Fitting a minibinder to a polyketide cyclase/dehydrase family protein

This site posed a problem of mixed chemistry: its strands and loops set arginines beside aromatic rings, prolines and glycines. A binder had to cover the greasy parts while making up for any water it stripped from charges and backbone. The target was a gammaproteobacterial protein of the polyketide cyclase/dehydrase and lipid transport family, and the binder had 64 residues.

Target sequence: MEFFAKTVCRANPQLIQHRVRIENLMSWCATIEAASGRGERGELLLPWGRFRVRREVIQSGVRFSLPGCPNATQWTITADQHLSGVRLHCTLNRTKITPDLRSQLEAFVAEWLAGLESGLQGSPIVRVGCEDAVCLSSFSGMG

Starting binder: MDLWEKMMRLFREFPESYDRFMDSFYDEIDEDEDAYYYYDYENSEYMREFRRRFDAYYRKYYGE

Computed backbone of the complex, before any changes:
């Protein structure tokens, strides 16, 4: 199962890799109530649990994953060198989830998108499109 | 109830107990971070051990 969001921001992969870190996750995503750690490992508090979190630098940005999560929840924040936008991609290793979990993940992705828009000072593009996944779009609201 | 629902219930009703379980598991069991990419993550050694320990712990609070 997958969730997608995109916003138009002037950010490249290196900016994402530098600025999106475990110790500041709550400033990026309001759904993250607390985060602590150093480098590539830490812990975070979500409305649905407290988990260890892993951060990986990937070619186009960063990946976060939650060891011990039964849904294998992970998400990436990526960009390209052409400044075509910043993308959030959240995946679960399940094809069916409860409606409560779906709503929570939709809110999680929406809050990430809002934080990326605010923190990267981009103009969001509203985009809607899904296959087997929920796609969340952002609005252009920052002049 | 599946494992996720049990975890959420314990977290909501007994958050300190949830935290003690998670701390204990993370301290005692090495992460298999590549397990996320396994075809059958739910049956990985890591998640089978997590489920086994969590179910025993959950039973203390809710019975069988």
């Amino acid at each position: 199962m997958e969730f997608f969001a995109k916003t138009v921001c002037r950010a490249n992969p290196q900016l994402i890799q530098h600025r999106v870190r475990i110790e500041n996750l709550m400033s990026w995503c309001a759904t993250i109530e607390a985060a602590s750690g150093r480098g590539e490992r830490g812990e975070l508090l979500l409305p649905w649990g407290r988990f260890r979190v892993r951060r990986e630098v990937i070619q186009s940005g960063v990946r976060f994953s939650l060891p011990g999560c039964p849904n294998a929840t992970q998400w990436t924040i990526t960009a390209d060198q052409h400044l075509s936008g910043v993308r959030l991609h959240c995946t679960l290793n399940r094809t069916k989830i409860t409606p409560d979990l779906r709503s929570q993940l939709e809110a999680f992705v929406a809050e990430w998108l809002a934080g990326l828009e605010s923190g990267l000072q981009g103009s969001p593009i509203v985009r809607v499109g899904c296959e087997d996944a929920v796609c969340l779009s952002s609005f252009s609201g920052m002049g | 109830m599946d494992l996720w629902e049990k975890m959420m219930r314990l977290f909501r009703e007994f958050p300190e107990s949830y935290d003690r379980f998670m701390d204990s598991f993370y301290d005692e069991i090495d992460e298999d971070e590549d397990a996320y990419y396994y075809y059958d993550y739910e049956n990985s050694e890591y998640m089978r051990e997590f489920r086994r320990r969590f179910d025993a712990y959950y039973r203390k609070y809710y019975g069988e």

All structures and binding effects here came from computation, not measurement. At each step, a script changed the running best binder, and the variant was compared with it.

1. Serine went in place of Tyr36, which had lain against the target's Ser65 and Ala72 and hydrogen-bonded to its Leu66 backbone, and aspartate in place of Glu42, which had no lasting partner. The predicted hold on the target tightened, making this the running best. Ser36 made no lasting contact, but Asp42 hydrogen-bonded to the target's Asn93 and paired with Arg94. Elsewhere, binder Tyr41 gained target Cys69, while binder Asp2 and Glu33 each lost a salt bridge. The shorter acid may have suited this loop, though neither change was tested alone.

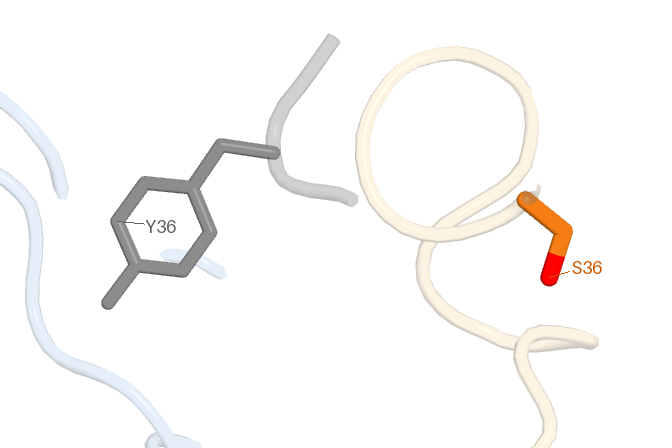
Serine in place of Tyr36, old binder overlaid on the new pose, with the old side chain gray, the new one orange and no target residue (blue in other close-ups) near enough to draw. Here and below, any dashes link polar atoms that lie close in one sampled model; the description keeps to bonds found in a majority of the models.

2. Glycine went in place of both Glu31, which had paired with the target's Arg52 and Arg54 and touched Pro67, and Met47, which had rested on its Gly68. Predicted affinity fell sharply, and the complex could not be placed with confidence. Glycine offers neither charge nor bulk, and may also have loosened the binder's fourth helix.

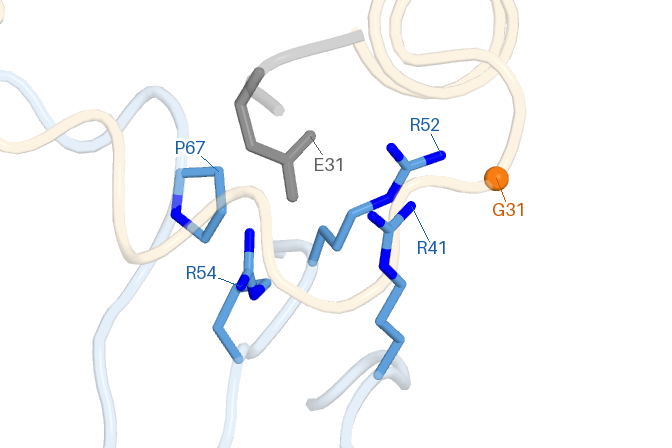
Glycine in place of Glu31, overlaid on the earlier pose, with target Arg41, Arg52, Arg54 and Pro67.

3. Leucine went in place of Phe11, which had covered the target's Leu45, Trp48 and Gly49, and in place of Asp23, which had paired with its Arg50 while sitting near the like-charged Glu43. The binder was predicted to bind far worse, with no reliable docking. Any relief from repulsion was perhaps outweighed by losing the ring, the salt bridge or both.

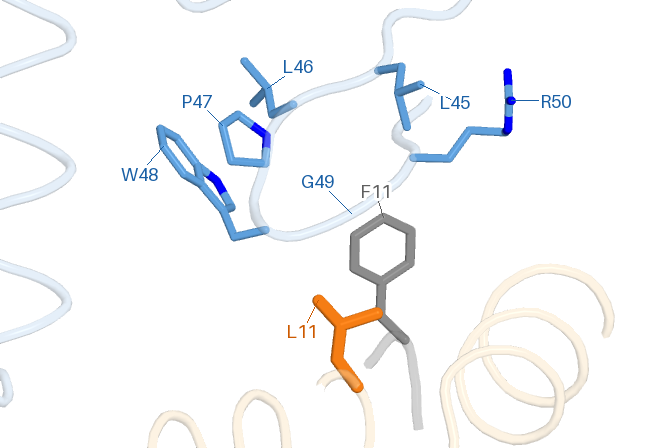
Leucine in place of Phe11, beside the target stretch from Leu45 to Arg50.

4. Glutamate went in place of Ser24 in the second helix, and valine in place of Ile29 in the following loop. Neither old residue had kept contact with the target. The modelled interface was far more stable, and this became the running best. Glu24 had no lasting partner and Val29 only grazed the target's Arg52, so contacts did not explain the gain. Glutamate's preference for helices, or a better-seated loop, might have contributed.

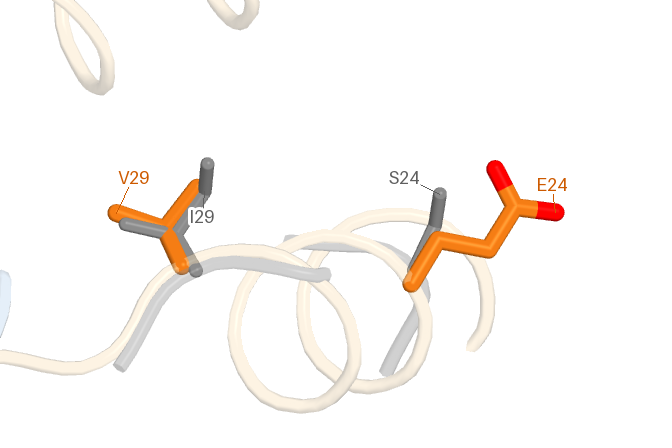
Valine in place of Ile29 and glutamate in place of Ser24, with no target residue near enough to draw.

5. Aspartate went in place of Tyr26, which had nestled against the target's Phe51, Arg52 and Pro67 and hydrogen-bonded to backbone there. Serine went in place of Asp42, the partner of target Asn93 and Arg94. The computed verdict was strongly destabilizing, and no dependable pose emerged. A short acid probably could not fill the ring's space, though the lost charge at 42 could also have mattered.

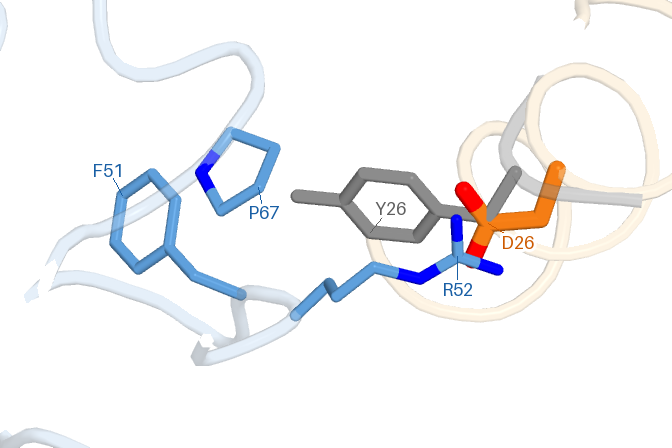
Aspartate in place of Tyr26, overlaid on the earlier pose, with target Phe51, Arg52 and Pro67.

6. Methionine went in place of Leu10, a first-helix residue with no persistent target contact. Modelled in complex, the variant seemed a much weaker binder. Met10 also stayed off the target, yet binder Asp30 and Asp32 lost their salt bridges to target Arg41. Leucine may have supported the internal packing that positioned this acidic loop.

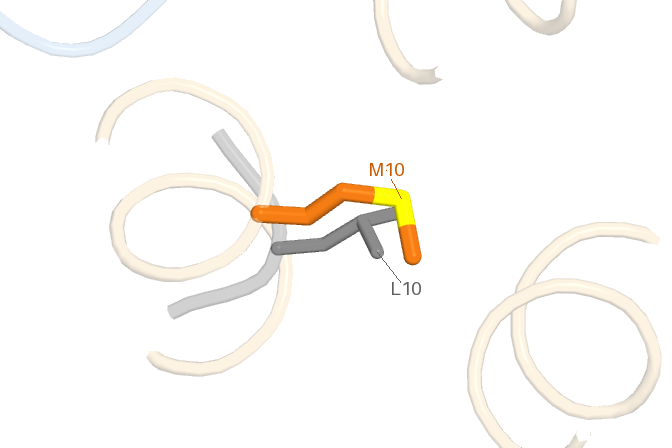
Methionine in place of Leu10, with no target residue in range.

7. Glutamine went in place of Val29, which had only brushed the target's Arg52. The predicted hold became much looser. Gln29 found no partner, and its neighbours slipped: Asp30 lost target Arg41, Glu31 lost Pro67 and Asp32 lost Arg54. A branched, nonpolar side chain, like valine or the earlier isoleucine, plausibly organized the loop better.

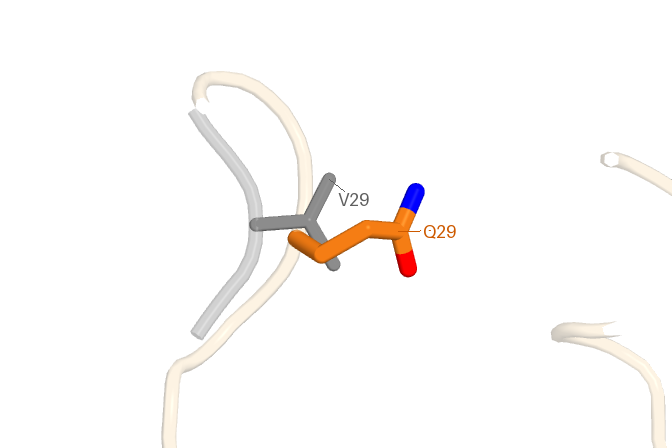
Glutamine in place of Val29, with no target residue close by.

8. Tyrosine went in place of Trp4, which had sat among the target's Trp48, Pro70, Asn71 and Leu101, and tryptophan in place of Glu31, the partner of its Arg52, Arg54 and Pro67. Computed affinity dropped steeply. Tyr4 lost Asn71 but hydrogen-bonded to target Gln104, while Trp31 lay against Arg54 and Pro67 without salt bridges. The smaller ring at 4, the missing charge at 31 or both may have been responsible.

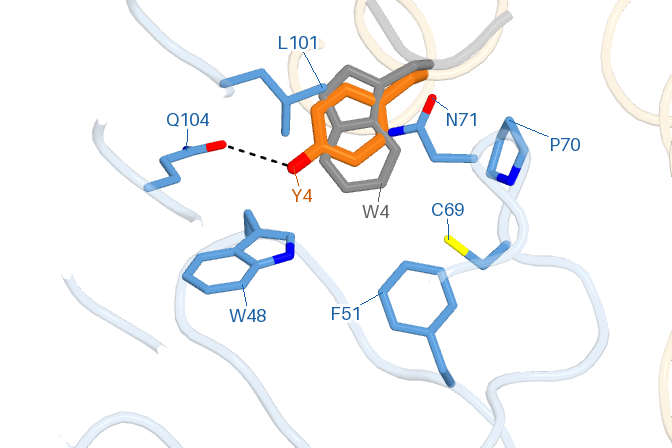
Tyrosine in place of Trp4, with target residues including Trp48, Pro70, Asn71, Leu101 and Gln104.

9. Phenylalanine went in place of Glu5, which had skimmed the target's Thr98, and serine in place of Asp42, which had engaged its Asn93 and Arg94. The binder ended up binding far worse in the prediction, its position uncertain. Serine at 42 had now featured in both this loss and that of step 5, which cast suspicion on it without isolating it.

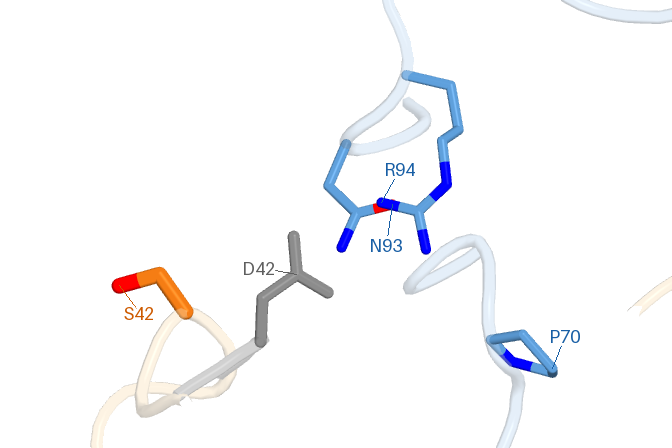
Serine in place of Asp42, overlaid on the earlier pose, with target Pro70, Asn93 and Arg94.

10. Aspartate went in place of Glu31, which had bridged the target's Arg52 and Arg54, and asparagine in place of Tyr46; both old residues had touched its Pro67. The predicted interface was much less stable. Asp31 kept the Arg52 salt bridge but held Arg54 only through a backbone hydrogen bond, and Asn46 lost contact. The pose shifted, taking binder Met7 and Tyr26 off target Phe51 as Trp4 moved onto it. Keeping the charge apparently could not offset shorter reach and less cover for Pro67.

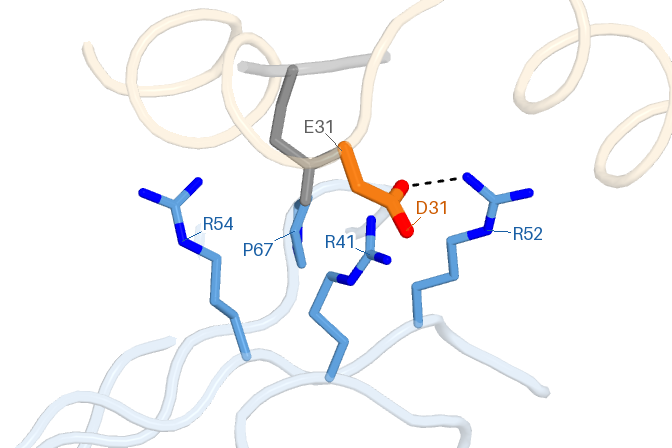
Aspartate in place of Glu31, with target Arg41, Arg52, Arg54 and Pro67.

11. Tryptophan went in place of Glu31, the partner of target Arg52, Arg54 and Pro67, and glutamate in place of Tyr38, which had lightly touched Arg54. The prediction was strongly destabilizing for binding. Neither new residue held on to the target, binder Asp30 and Asp32 lost target Arg41, and Asp32 also lost Arg54. An acid added at 38 seemingly could not stand in for the one removed from the loop.

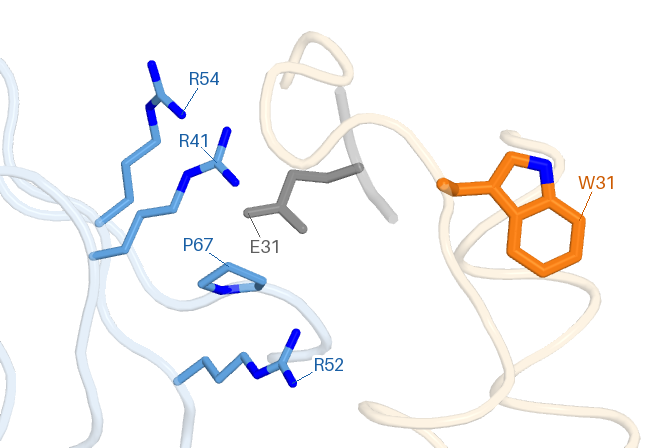
Tryptophan in place of Glu31, with target Arg41, Arg52, Arg54 and Pro67.

12. Glutamate went in place of Asp32, which had paired with the target's Arg41 and Arg54. Tryptophan went in place of Tyr41, which had rested against its Cys69 and Ala72 and hydrogen-bonded to the Gly68 and Cys69 backbone. The modelled variant looked a far weaker binder. Glu32 lost its salt bridges, and Trp41 spread onto Pro67 and Gly68 but gave up the Gly68 hydrogen bond. Polar geometry probably mattered more here than added surface.

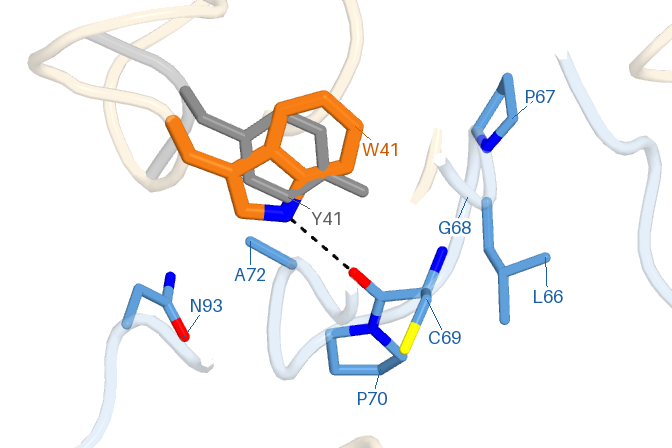
Tryptophan in place of Tyr41, with the target's Leu66 to Pro70 loop, Ala72 and Asn93.

13. Glutamine went in place of Met8, which had leaned on the target's Trp48. The predicted hold tightened, and this became the running best. Gln8 still lay against Trp48 and also hydrogen-bonded to its backbone. Glutamine is about as long as methionine but ends in an amide, so it likely kept the packing while satisfying a polar group.

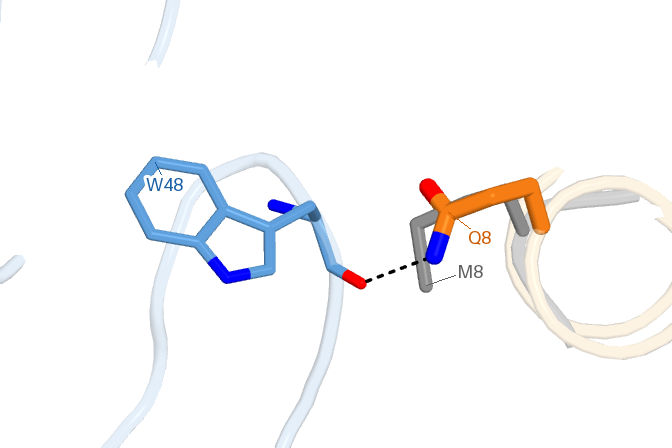
Glutamine in place of Met8, beside target Trp48.

14. Histidine went in place of Phe11, which had covered the target's Leu45, Trp48 and Gly49, and glutamine in place of Asp42, by then hydrogen-bonded only to its Asn93. Predicted affinity fell a long way. His11 lost Leu45, Gln42 switched to the target's Pro70 backbone, and binder Tyr18 came off target Arg50. A smaller, more polar ring may have suited this greasy patch poorly, though the change at 42 clouded that reading.

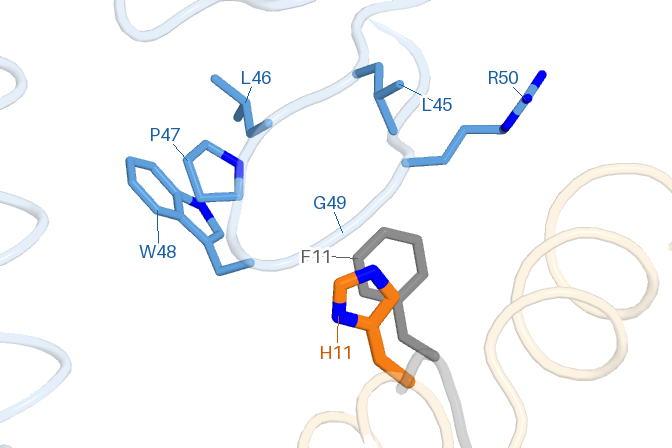
Histidine in place of Phe11, facing target residues Leu45 to Arg50.

15. Histidine again went in place of Phe11, on the target's Leu45, Trp48 and Gly49, now with glutamine in place of Asp19, which had paired with its Arg50. The binder was expected to bind much worse. His11 kept only Gly49, and Gln19 scarcely reached Arg50. Reduced nonpolar cover and a lost ion pair probably both contributed.

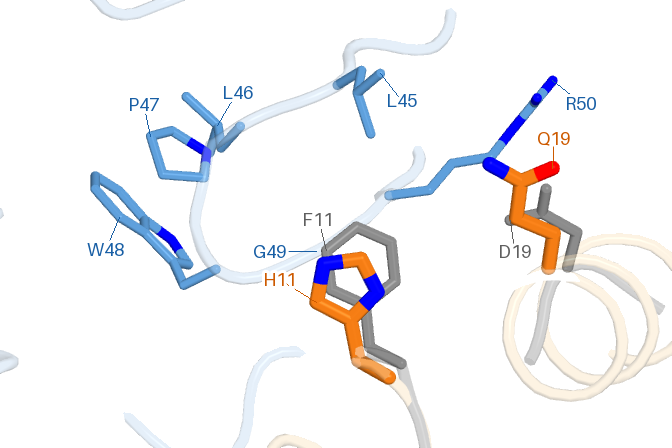
Histidine in place of Phe11 and glutamine in place of Asp19, with target Leu45 to Arg50.

16. Glutamine went in place of Asp32, the partner of target Arg41 and Arg54, and histidine in place of Asp42, the partner of target Asn93. The computed interface was less stable. Gln32 kept a hydrogen bond to Arg41, while His42 hardly met Asn93. Mostly neutral side chains were presumably poorer matches for this positively charged surface.

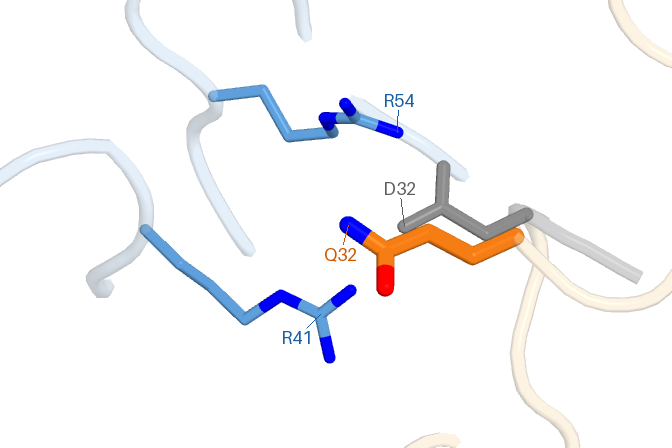
Glutamine in place of Asp32, with target Arg41 and Arg54.

17. Leucine went in place of Gln8, which had touched and hydrogen-bonded to the target's Trp48, and alanine in place of Tyr41, which had gripped its Gly68, Cys69 and Ala72. The computed verdict was heavily destabilizing. Leu8 kept only the packing, and Ala41 just grazed target Ala72 and Asn93. Binder Tyr37 found hydrogen bonds to the target's Leu66 and Gly68 backbone, but these apparently did not replace what was lost.

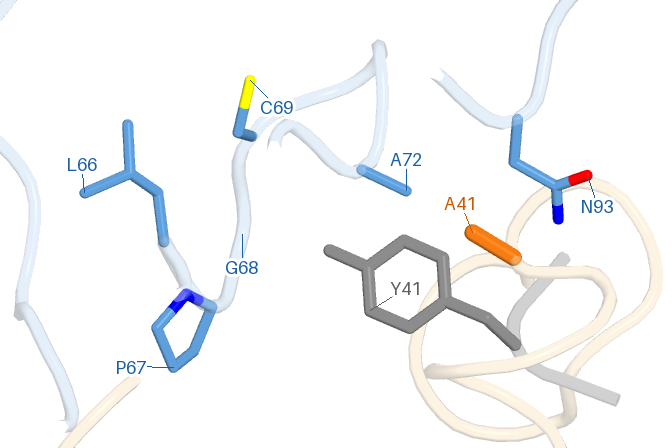
Alanine in place of Tyr41, with target Leu66 to Cys69, Ala72 and Asn93.

18. Leucine went in place of Asp2, which had regained its salt bridge to the target's Arg94, and glutamate in place of Tyr41, which had held its Gly68, Cys69 and Ala72. In the model, the variant seemed a much weaker binder. Leu2 made no lasting contact and Glu41 took over Arg94. Despite some gains elsewhere, binder Met22 lost target Phe51, and Tyr26 lost Pro67 and a hydrogen bond to Arg52. Moving the salt bridge seemingly did not repay the loss of the ring.

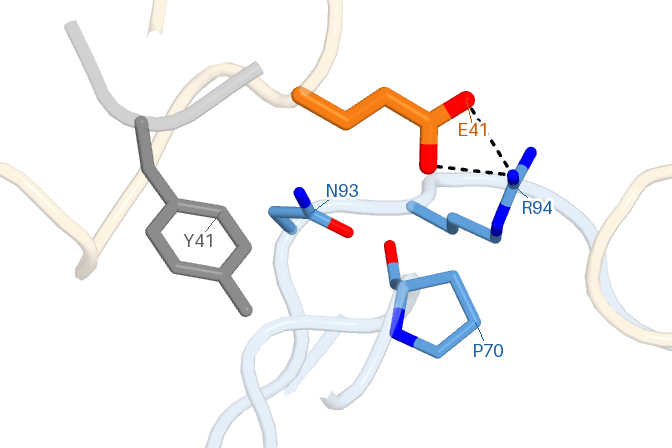
Glutamate in place of Tyr41, old binder overlaid on the new pose, with target Pro70, Asn93 and Arg94.

The overall best was the design from step 13, carrying Gln8, Glu24, Val29, Ser36 and Asp42. It was predicted to bind far better than the start, with a confidently modelled interface.

Final binder: MDLWEKMQRLFREFPESYDRFMDEFYDEVDEDEDASYYYDYDNSEYMREFRRRFDAYYRKYYGE

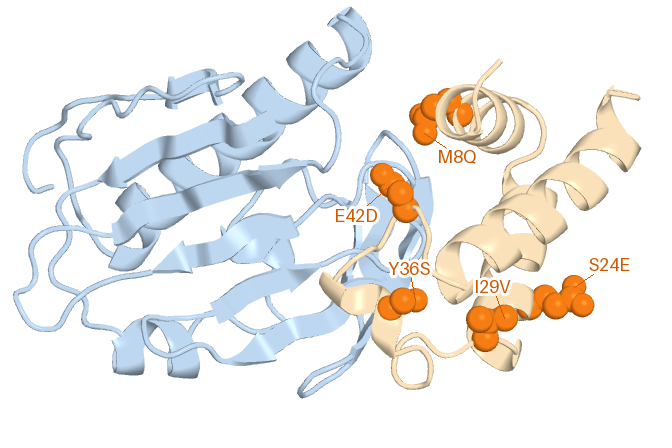
The whole final complex, with the target pale blue, the binder pale orange and side chains that differ from the start as orange spheres.

For this target, the predictions favored aromatics over the nonpolar patches: binder Trp4 against target Trp48 and Pro70, Phe11 against Leu45 and Trp48, and Tyr46 against Pro67. Where target backbone was available, they favored side chains that both packed and hydrogen-bonded: Gln8 at Trp48, Tyr26 at Arg52 and Pro67, and Tyr41 at Gly68 and Cys69.

They also favored acids of suitable length. Binder Asp30, Glu31 and Asp32 faced target Arg41, Arg52 and Arg54, while Asp19 met Arg50, Asp2 met Arg94 and Asp42 met Asn93. Behind the interface, binder Leu10 and Val29 seemed to support the acidic loop.

The changes to avoid, by these predictions, were shrinking or swapping the interface rings, neutralizing or resizing those acids, and assuming that a residue off the interface was free to vary. Only the changes at 8 and 10 and the glutamine at 29 were tested alone, so the other preferences remained inferences from paired changes and modelled contacts.